# How do mutations shape an antibody's fit to Mediator subunit 31?

A tryptophan on a helix, surrounded by other aromatic rings and several glutamates, is the landmark of this binding site. The target is Mediator of RNA polymerase II transcription subunit 31 from Apansporoblastina, and the binder is an antibody Fv. All structures and effects on binding described here are computed predictions, not laboratory measurements.

Target sequence: MSGSRFERELEFVQLLCNPEYLRWLAHEGYFESEEFRSYLRYLEYWRRPEYSRFLSYPQCLAILERLNNGNVNDIMNNESLFSALGEQQYFIWLNKHREDWNKQ

Starting antibody: VH: QVQLQQSGPEVVKPGASVKMSCKASGYIFILYFMHWVRQKPGQGLDWIGYIAPLIDKTDYDEKFKGKATLTSDTSTSTAYMELSSLRSEDTAVYYCARAVGGFRSKYILAYWGQGTLVTVSS VL: DIVMTQSPDSLAVSLGERVTMNCKSSQSLYSSKRGKNLLAWYQQKPGQSPKLLIYWASTRESGVPDRFSGSGSGTDFTLTISSVQAEDVAVYYCQQSLKGPTFGGGTKLEIK

In silico complex, binder last:
């Protein structure tokens, strides 16, 4: 696997934590594509320790599981889930910056 | 702001190959289909094919199969087209064009590069 | 392949006039899955790249002036410019987006 492919998939699997991107994927028919659903199942390899260690947003694995094993429409219509993802994403970002600041 | 910057003009002899580039900026490259379109001098538009970088999928109009090869490099947000076995009738401007969105709008071409002129002469 | 036929080949009008141009497809462009007619219109000004104006037969792309409108369904489609401006001098192409794209031959708009 080329470094380009590794970097592309690292970027994309973590975008699954971003509720704006999830809504956009739904609007653009990604979840209706069998090719895309197969791609999501392929991305489950990021759950292996040798790959998950590179994730800045490991919550993406929980979202990936819900997308692969749940009803996508239920996920997309769940406003409480999207609010929680938005808050959790901000909180993770804040903690990352606080941690870096403390190491100065 | 979406921008597609294409490589400069090429002058080549019959039988040669040429590889041109389309560097994208202002959006997340892997999320959108990238198309290529030919316009011969004084003529209309011919669709060549697309690449979907996210799933590494290509598709071609039948008349360009074996003629055009589409690739991309996501680390540089660049799409490429190689044209082989060039003839004088392949003299044209070649555009890259990004789709409006994803699968639901993959064939709607919202943003166009400035075009690459390829001139095939002996 | 879906053949797209445009008419007229060219037309010349005065500033401020209403312009209508036509596009016919060899088969219906209606998608029951999308609930839309999968037809797009492009403008190509002299020496420039094409620019998307209308998609799904009647949806105006962001930043496109109100004077441009699309209509039609099935196999017959129309682009209308309600009050032609000097900057509208261009060739206009229709394009089916149902499958591998094909374009019409274009309609050239000129100002008298």
């Amino acid at each position: 696997m080329s470094g380009s492919r590794f970097e592309r998939e690292l970027e994309f699997v973590q975008l699954l934590c971003n509720p704006e991107y999830l809504r956009w994927l739904a609007h653009e028919g990604y979840f209706e594509s069998e090719e895309f659903r197969s791609y999501l199942r392929y991305l489950e390899y990021w759950r292996r320790p040798e790959y998950s260690r590179f994730l800045s947003y490991p919550q993406c694995l929980a979202i990936l599981e819900r997308l692969n094993n749940g009803n996508v429409n239920d996920i997309m219509n769940n406003e409480s889930l999207f609010s929680a993802l938005g808050e959790q994403q901000y909180f993770i970002w804040l903690n990352k910056h606080r941690e870096d600041w403390n190491k100065q | 702001q979406v921008q597609l910057q294409q490589s400069g003009p090429e002058v080549v002899k019959p039988g040669a190959s040429v590889k041109m580039s389309c560097k994208a900026s202002g959006y997340i490259f892997i999320l959108y289909f990238m198309h290529w379109v030919r316009q011969k001098p004084g003529q209309g538009l011919d669709w060549i094919g697309y690449i979907a970088p996210l799933i590494d999928k290509t598709d071609y109009d039948e008349k360009f199969k074996g003629k055009a090869t589409l690739t991309s490099d996501t680390s540089t947000s660049t799409a490429y087209m190689e044209l082989s076995s060039l003839r004088s009738e392949d003299t044209a401007v070649y555009y890259c064009a990004r789709a409006v969105g994803g699968f639901r709008s993959k064939y709607i071409l919202a943003y166009w590069g400035q075009g690459t002129l390829v001139t095939v002469s002996s | 392949d879906i053949v797209m036929t445009q008419s007229p080949d060219s037309l010349a009008v005065s500033l401020g006039e209403r312009v209508t141009m036509n596009c016919k497809s060899s088969q219906s462009l209606y998608s029951s899955k999308r609930g839309k007619n999968l037809l797009a219109w492009y403008q190509q000004k002299p020496g420039q790249s094409p620019k998307l104006l209308i998609y799904w037969a009647s949806t105006r792309e962001s930043g496109v002036p109100d004077r441009f409108s699309g209509s039609g369904s099935g196999t017959d489609f129309t682009l209308t410019i309600s009050s032609v401006q000097a900057e509208d001098v261009a060739v206009y192409y229709c394009q089916q987006s149902l499958k591998g794209p094909t374009f019409g031959g274009g309609t050239k708009l000129e100002i008298k």

Numbering runs sequentially along each chain rather than following an antibody scheme. Each round mutates the parent, meaning the best design so far.

## Round 1

Is heavy-chain G102R+F103Y tolerated without loss of affinity?

Result: No, predicted affinity falls sharply. In the parent's CDR-H3, both residues hydrogen-bond through their backbones to target Glu28, and Phe103 rests against target Tyr30 and Ser33. The variant cannot be placed reliably, so contacts cannot explain the loss, though arginine may crowd a turn suited to glycine.

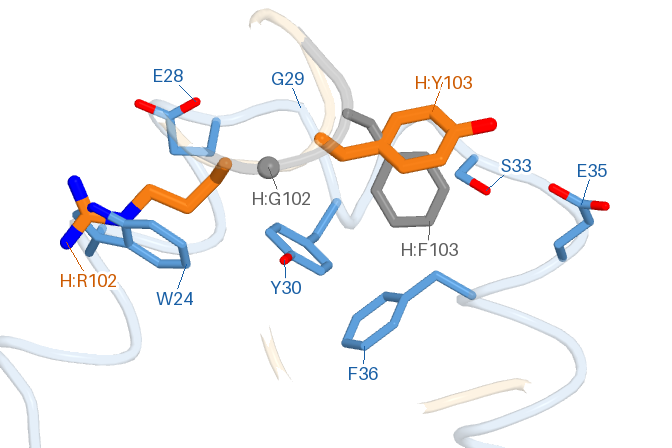
Heavy-chain G102R+F103Y is laid onto the parent's pose near target Glu28, Tyr30 and Ser33, with old side chains gray, new ones orange and target residues blue. Only one of the repeated predictions is pictured each time, with dashes for its possible hydrogen bonds; the text goes by what most predictions agree on, which may be fewer bonds.

## Round 2

Does heavy-chain I28Y+I55M compromise binding relative to the parent?

Result: No, predicted binding improves, and this variant becomes the parent. In CDR-H1, Ile28 touches target Tyr21, whereas the longer tyrosine reaches target Leu15 and His97 and hydrogen-bonds to Glu11. In CDR-H2, flexible Met55 keeps contact with target Glu35 and Tyr39 and adds Phe36, although heavy-chain Lys57 loses its salt bridge to Glu35. Either mutation could supply the gain.

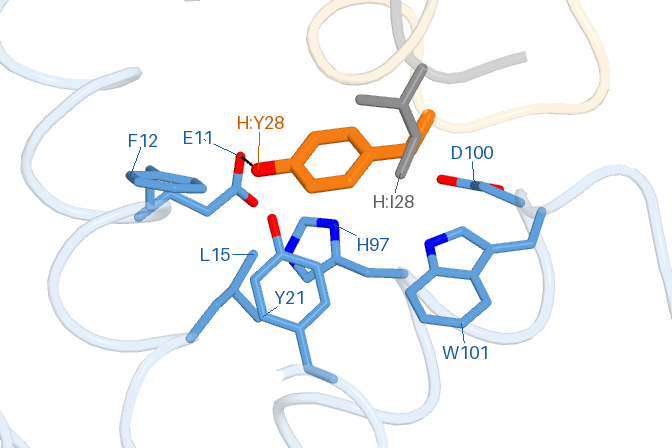
Heavy-chain I28Y is shown with target Glu11, Leu15, Tyr21 and His97.

## Round 3

Does the heavy-chain Y27R+R104Y variant represent an improvement in binding?

Result: No, it is a large predicted regression. At CDR-H3 position 104, neutral tyrosine offers target Glu32 a hydrogen bond in place of arginine's salt bridge. CDR-H1 position 27 remains peripheral, but neighboring Tyr28 leaves target Glu11 and Leu15 to hydrogen-bond with Tyr21. Both changes plausibly contribute.

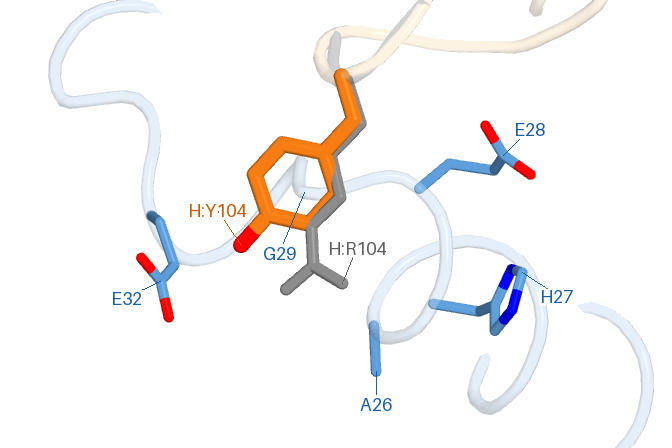
Heavy-chain R104Y is shown with target His27, Glu28 and Glu32.

## Round 4

Is heavy-chain G26N+Y27N tolerated without loss of affinity?

Result: No, much of the modelled affinity is lost. The original CDR-H1 residues only graze target Asp100, and the asparagines also make little contact. Heavy-chain Tyr28 again loses target Glu11 and Leu15, suggesting that its neighbors matter by positioning its ring.

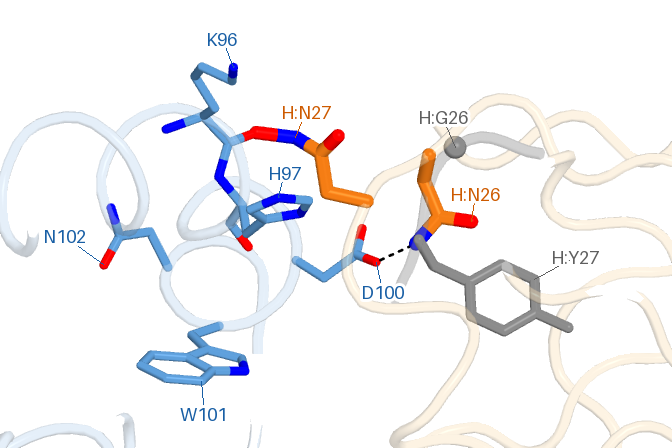
Heavy-chain G26N+Y27N appears near target His97 and Asp100.

## Round 5

Does heavy-chain L31F+Y111L compromise binding relative to the parent?

Result: No, predicted binding is about equal, and the parent stays. Like leucine, CDR-H1 Phe31 nestles among target Phe12, Tyr21 and Trp24, and it also reaches Trp101. Hydrogen bonds lost elsewhere, to target Ser4 and Glu28, may offset that addition. CDR-H3 position 111 makes no lasting contact in either form.

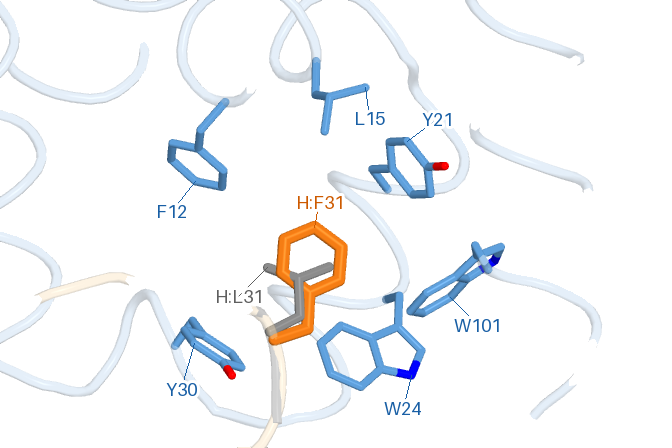
Heavy-chain L31F appears among target Phe12, Tyr21, Trp24 and Trp101.

## Round 6

Does the heavy-chain F103M+R104G variant improve binding to the target?

Result: No, computed binding is far weaker. Both CDR-H3 positions keep their backbone hydrogen bonds to target Glu28. However, methionine misses target Phe36, and glycine gives up arginine's packing and its salt bridge to target Glu32. Backbone pairing alone appears insufficient.

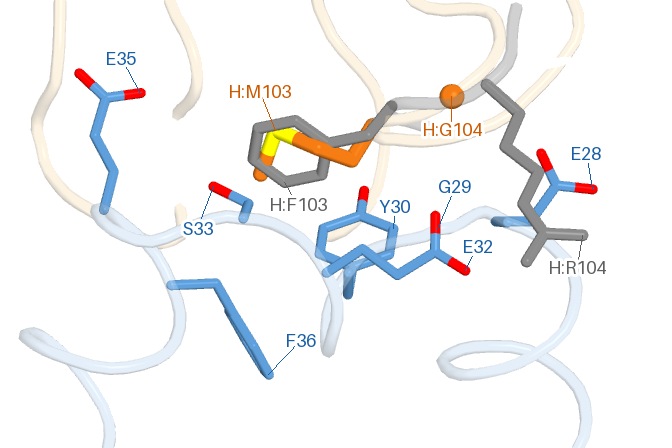
Heavy-chain F103M+R104G is drawn with target Glu28, Glu32 and Phe36.

## Round 7

Is heavy-chain P53M+L54S tolerated without loss of affinity?

Result: No, predicted affinity drops. CDR-H2 Leu54 lies against target Phe12, Phe36 and Tyr39. Small, polar serine packs against only Phe12, though its backbone hydrogen-bonds to Tyr39. Position 53 just brushes target Arg8 either way. New salt bridges from heavy-chain Asp56 and Lys57 apparently cannot replace the lost hydrophobic contact.

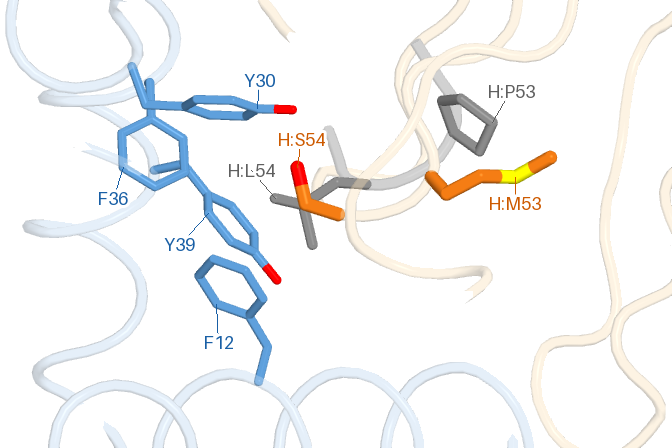
Heavy-chain P53M+L54S is drawn with target Phe12, Phe36 and Tyr39.

## Round 8

Does heavy-chain Y27R+R104N compromise binding relative to the parent?

Result: Yes, modelled binding weakens. Heavy-chain Asn104 preserves the hydrogen bonds to target His27 and Glu28 but has no charge to pair with Glu32. Heavy-chain Arg27 approaches target Lys96, where like charges may repel, and heavy-chain Tyr28 loses its hold on target Glu11.

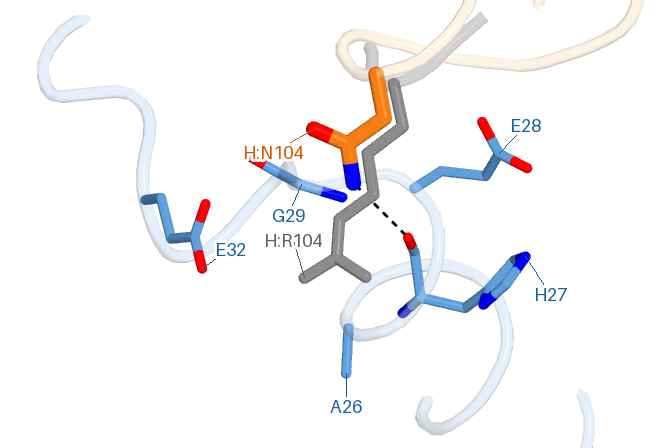
Heavy-chain R104N appears beside target His27, Glu28 and Glu32.

## Round 9

Does the heavy-chain Y32F+A52L variant represent an improvement in binding?

Result: Yes, it is a predicted improvement and becomes the parent. CDR-H1 Phe32 keeps tyrosine's contact with target Trp24 and adds Gln104. CDR-H2 Leu52 skims target Tyr30, where alanine makes no steady contact. Heavy-chain Met55 loses target Glu35, while Asp56 and Lys57 in the same loop gain salt bridges to target Arg8 and Glu35. The benefit may be indirect, and neither mutation can claim it alone.

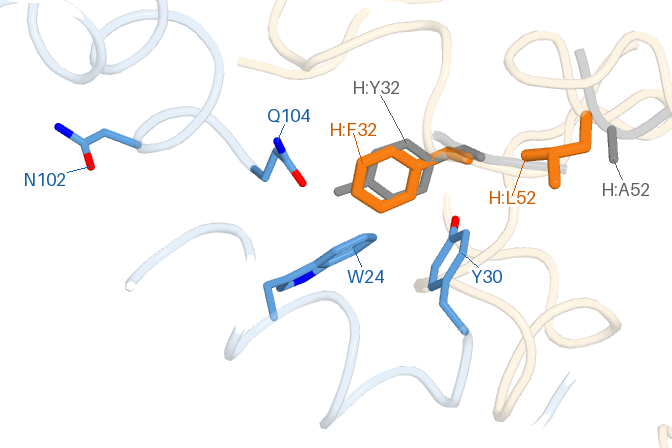
Heavy-chain Y32F+A52L is shown with target Trp24, Tyr30 and Gln104.

## Round 10

Is heavy-chain L31S+S105D tolerated without loss of affinity?

Result: Yes, expected affinity is roughly unchanged, and the parent is retained. Heavy-chain Ser31 trades leucine's packing against target Phe12 and Tyr21 for a hydrogen bond to Tyr21, which may compensate. In CDR-H3, Asp105 brings a negative charge near target Glu28, which serine lightly touches, yet the pair shows no net penalty.

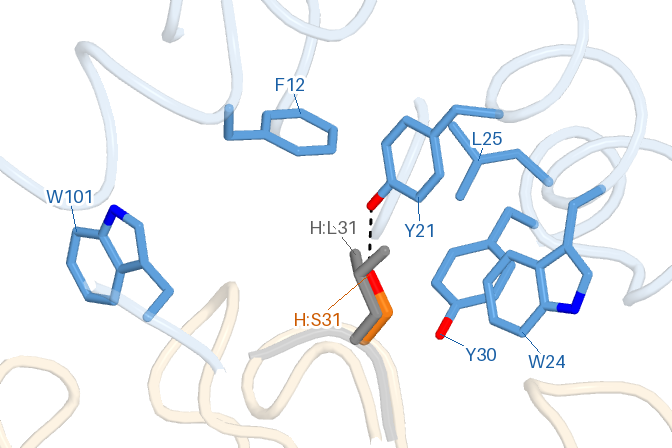
Heavy-chain L31S appears among target Phe12, Tyr21 and Trp24.

## Round 11

Does heavy-chain I30M+Y107N compromise binding relative to the parent?

Result: No, computed binding improves, and both mutations carry forward. CDR-H1 Met30 keeps isoleucine's contacts with target Arg8 and Phe12 and extends to Glu11. Elsewhere, heavy-chain Met55 regains target Glu35, while heavy-chain Arg104 stops packing against target His27. Methionine's reach is a plausible cause, but CDR-H3 position 107, without stable contact before or after, could act indirectly.

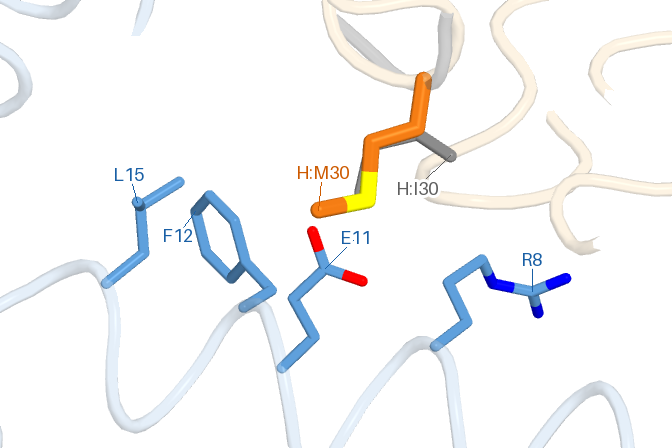
Heavy-chain I30M is drawn with target Arg8, Glu11 and Phe12.

## Round 12

Does the heavy-chain M55D+F103L variant improve binding to the target?

Result: No, predicted binding is much worse. Heavy-chain Asp55 keeps target Tyr39 but loses Phe36 and Glu35, which may repel it. Heavy-chain Leu103 keeps target Glu28 and Tyr30 but lacks the ring's contacts with Gly29, Ser33 and Phe36. The antibody shifts, and light-chain Arg34 loses its salt bridge to target Glu32.

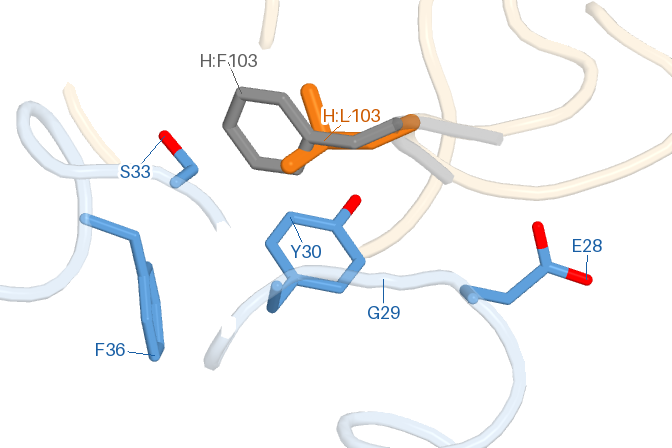
Heavy-chain F103L is shown with target Tyr30, Ser33 and Phe36.

## Round 13

Is heavy-chain Y28L+G102I tolerated without loss of affinity?

Result: No, modelled affinity falls steeply. No dependable pose emerges, so explanations are tentative. Leucine lacks tyrosine's hydroxyl for bonding to target Glu11, and isoleucine, like arginine in round 1, may distort the CDR-H3 backbone beside target Glu28.

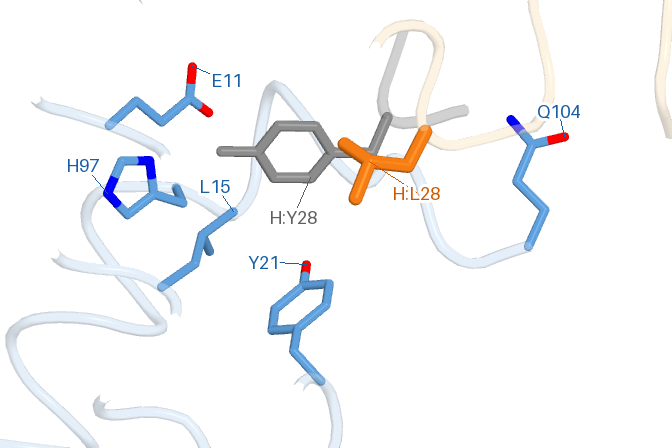
Heavy-chain Y28L is drawn with target Glu11, Leu15 and Tyr21.

## Round 14

Does heavy-chain G26T+L54I compromise binding relative to the parent?

Result: Yes, binding is predicted to suffer. Heavy-chain Ile54 gains packing against target Arg8 but loses Phe36, suggesting that shape matters as well as hydrophobicity. Heavy-chain Thr26 adds only a glancing contact with target Asp100, while nearby Tyr28 in CDR-H1 again parts from target Glu11.

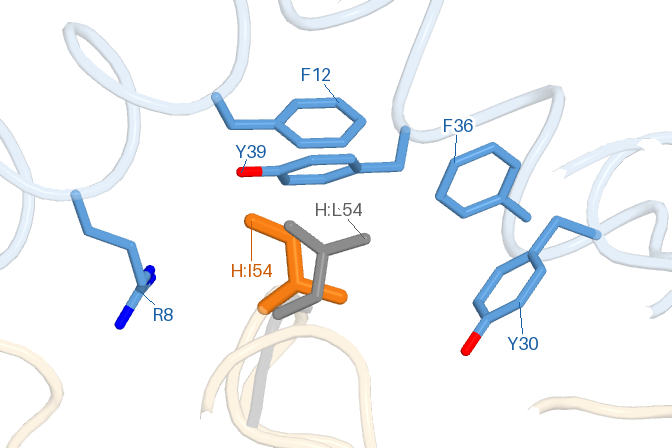
Heavy-chain L54I appears beside target Arg8, Phe12, Phe36 and Tyr39.

## Round 15

Does the heavy-chain F32Y + light-chain R34L variant represent an improvement in binding?

Result: No, predicted binding is about the same, so the parent stands. Either ring at heavy-chain position 32 meets target Trp24. Leu34 in CDR-L1 forfeits a salt bridge to target Glu32, perhaps cheaply because light-chain Lys33 also pairs with that glutamate in the parent.

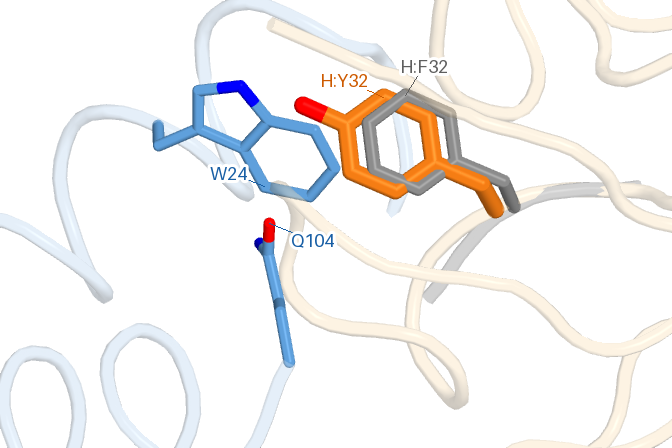
Heavy-chain F32Y is shown with target Trp24 and Gln104.

## What does this target want from a binder?

The best design comes from round 11 and carries heavy-chain I28Y+I30M+Y32F+A52L+I55M+Y107N. It is predicted to bind far better than the starting antibody, with a confidently modelled interface.

Final antibody: VH: QVQLQQSGPEVVKPGASVKMSCKASGYYFMLFFMHWVRQKPGQGLDWIGYILPLMDKTDYDEKFKGKATLTSDTSTSTAYMELSSLRSEDTAVYYCARAVGGFRSKNILAYWGQGTLVTVSS VL: DIVMTQSPDSLAVSLGERVTMNCKSSQSLYSSKRGKNLLAWYQQKPGQSPKLLIYWASTRESGVPDRFSGSGSGTDFTLTISSVQAEDVAVYYCQQSLKGPTFGGGTKLEIK

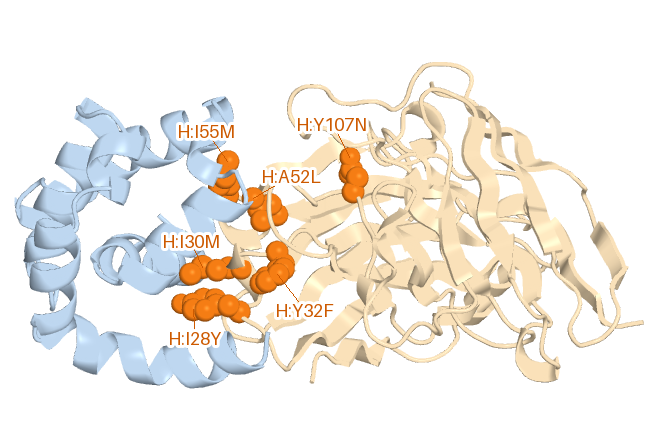
The final complex shows the target in pale blue and the antibody in pale orange, with side chains that differ from the start as orange spheres.

The predictions favor an interface carried by all three heavy-chain loops, although paired mutations make each preference an inference. In CDR-H1, they favor Tyr28 bonded to target Glu11, a long hydrophobic residue at 30 and an aromatic ring at 32, while position 31 accepts varied side chains. In CDR-H2, Leu54 and Met55 cover target Phe36 and Tyr39, with Asp56 and Lys57 adding salt bridges. In CDR-H3, Gly102, Phe103 and Arg104 combine backbone bonds to target Glu28 with aromatic packing and a positive charge near target Glu32.

The predictions disfavor replacing heavy-chain Gly26 or Tyr27, adding bulk at 102, exchanging the phenylalanine at 103, removing the charge at 104, or placing small polar residues at 54 and 55.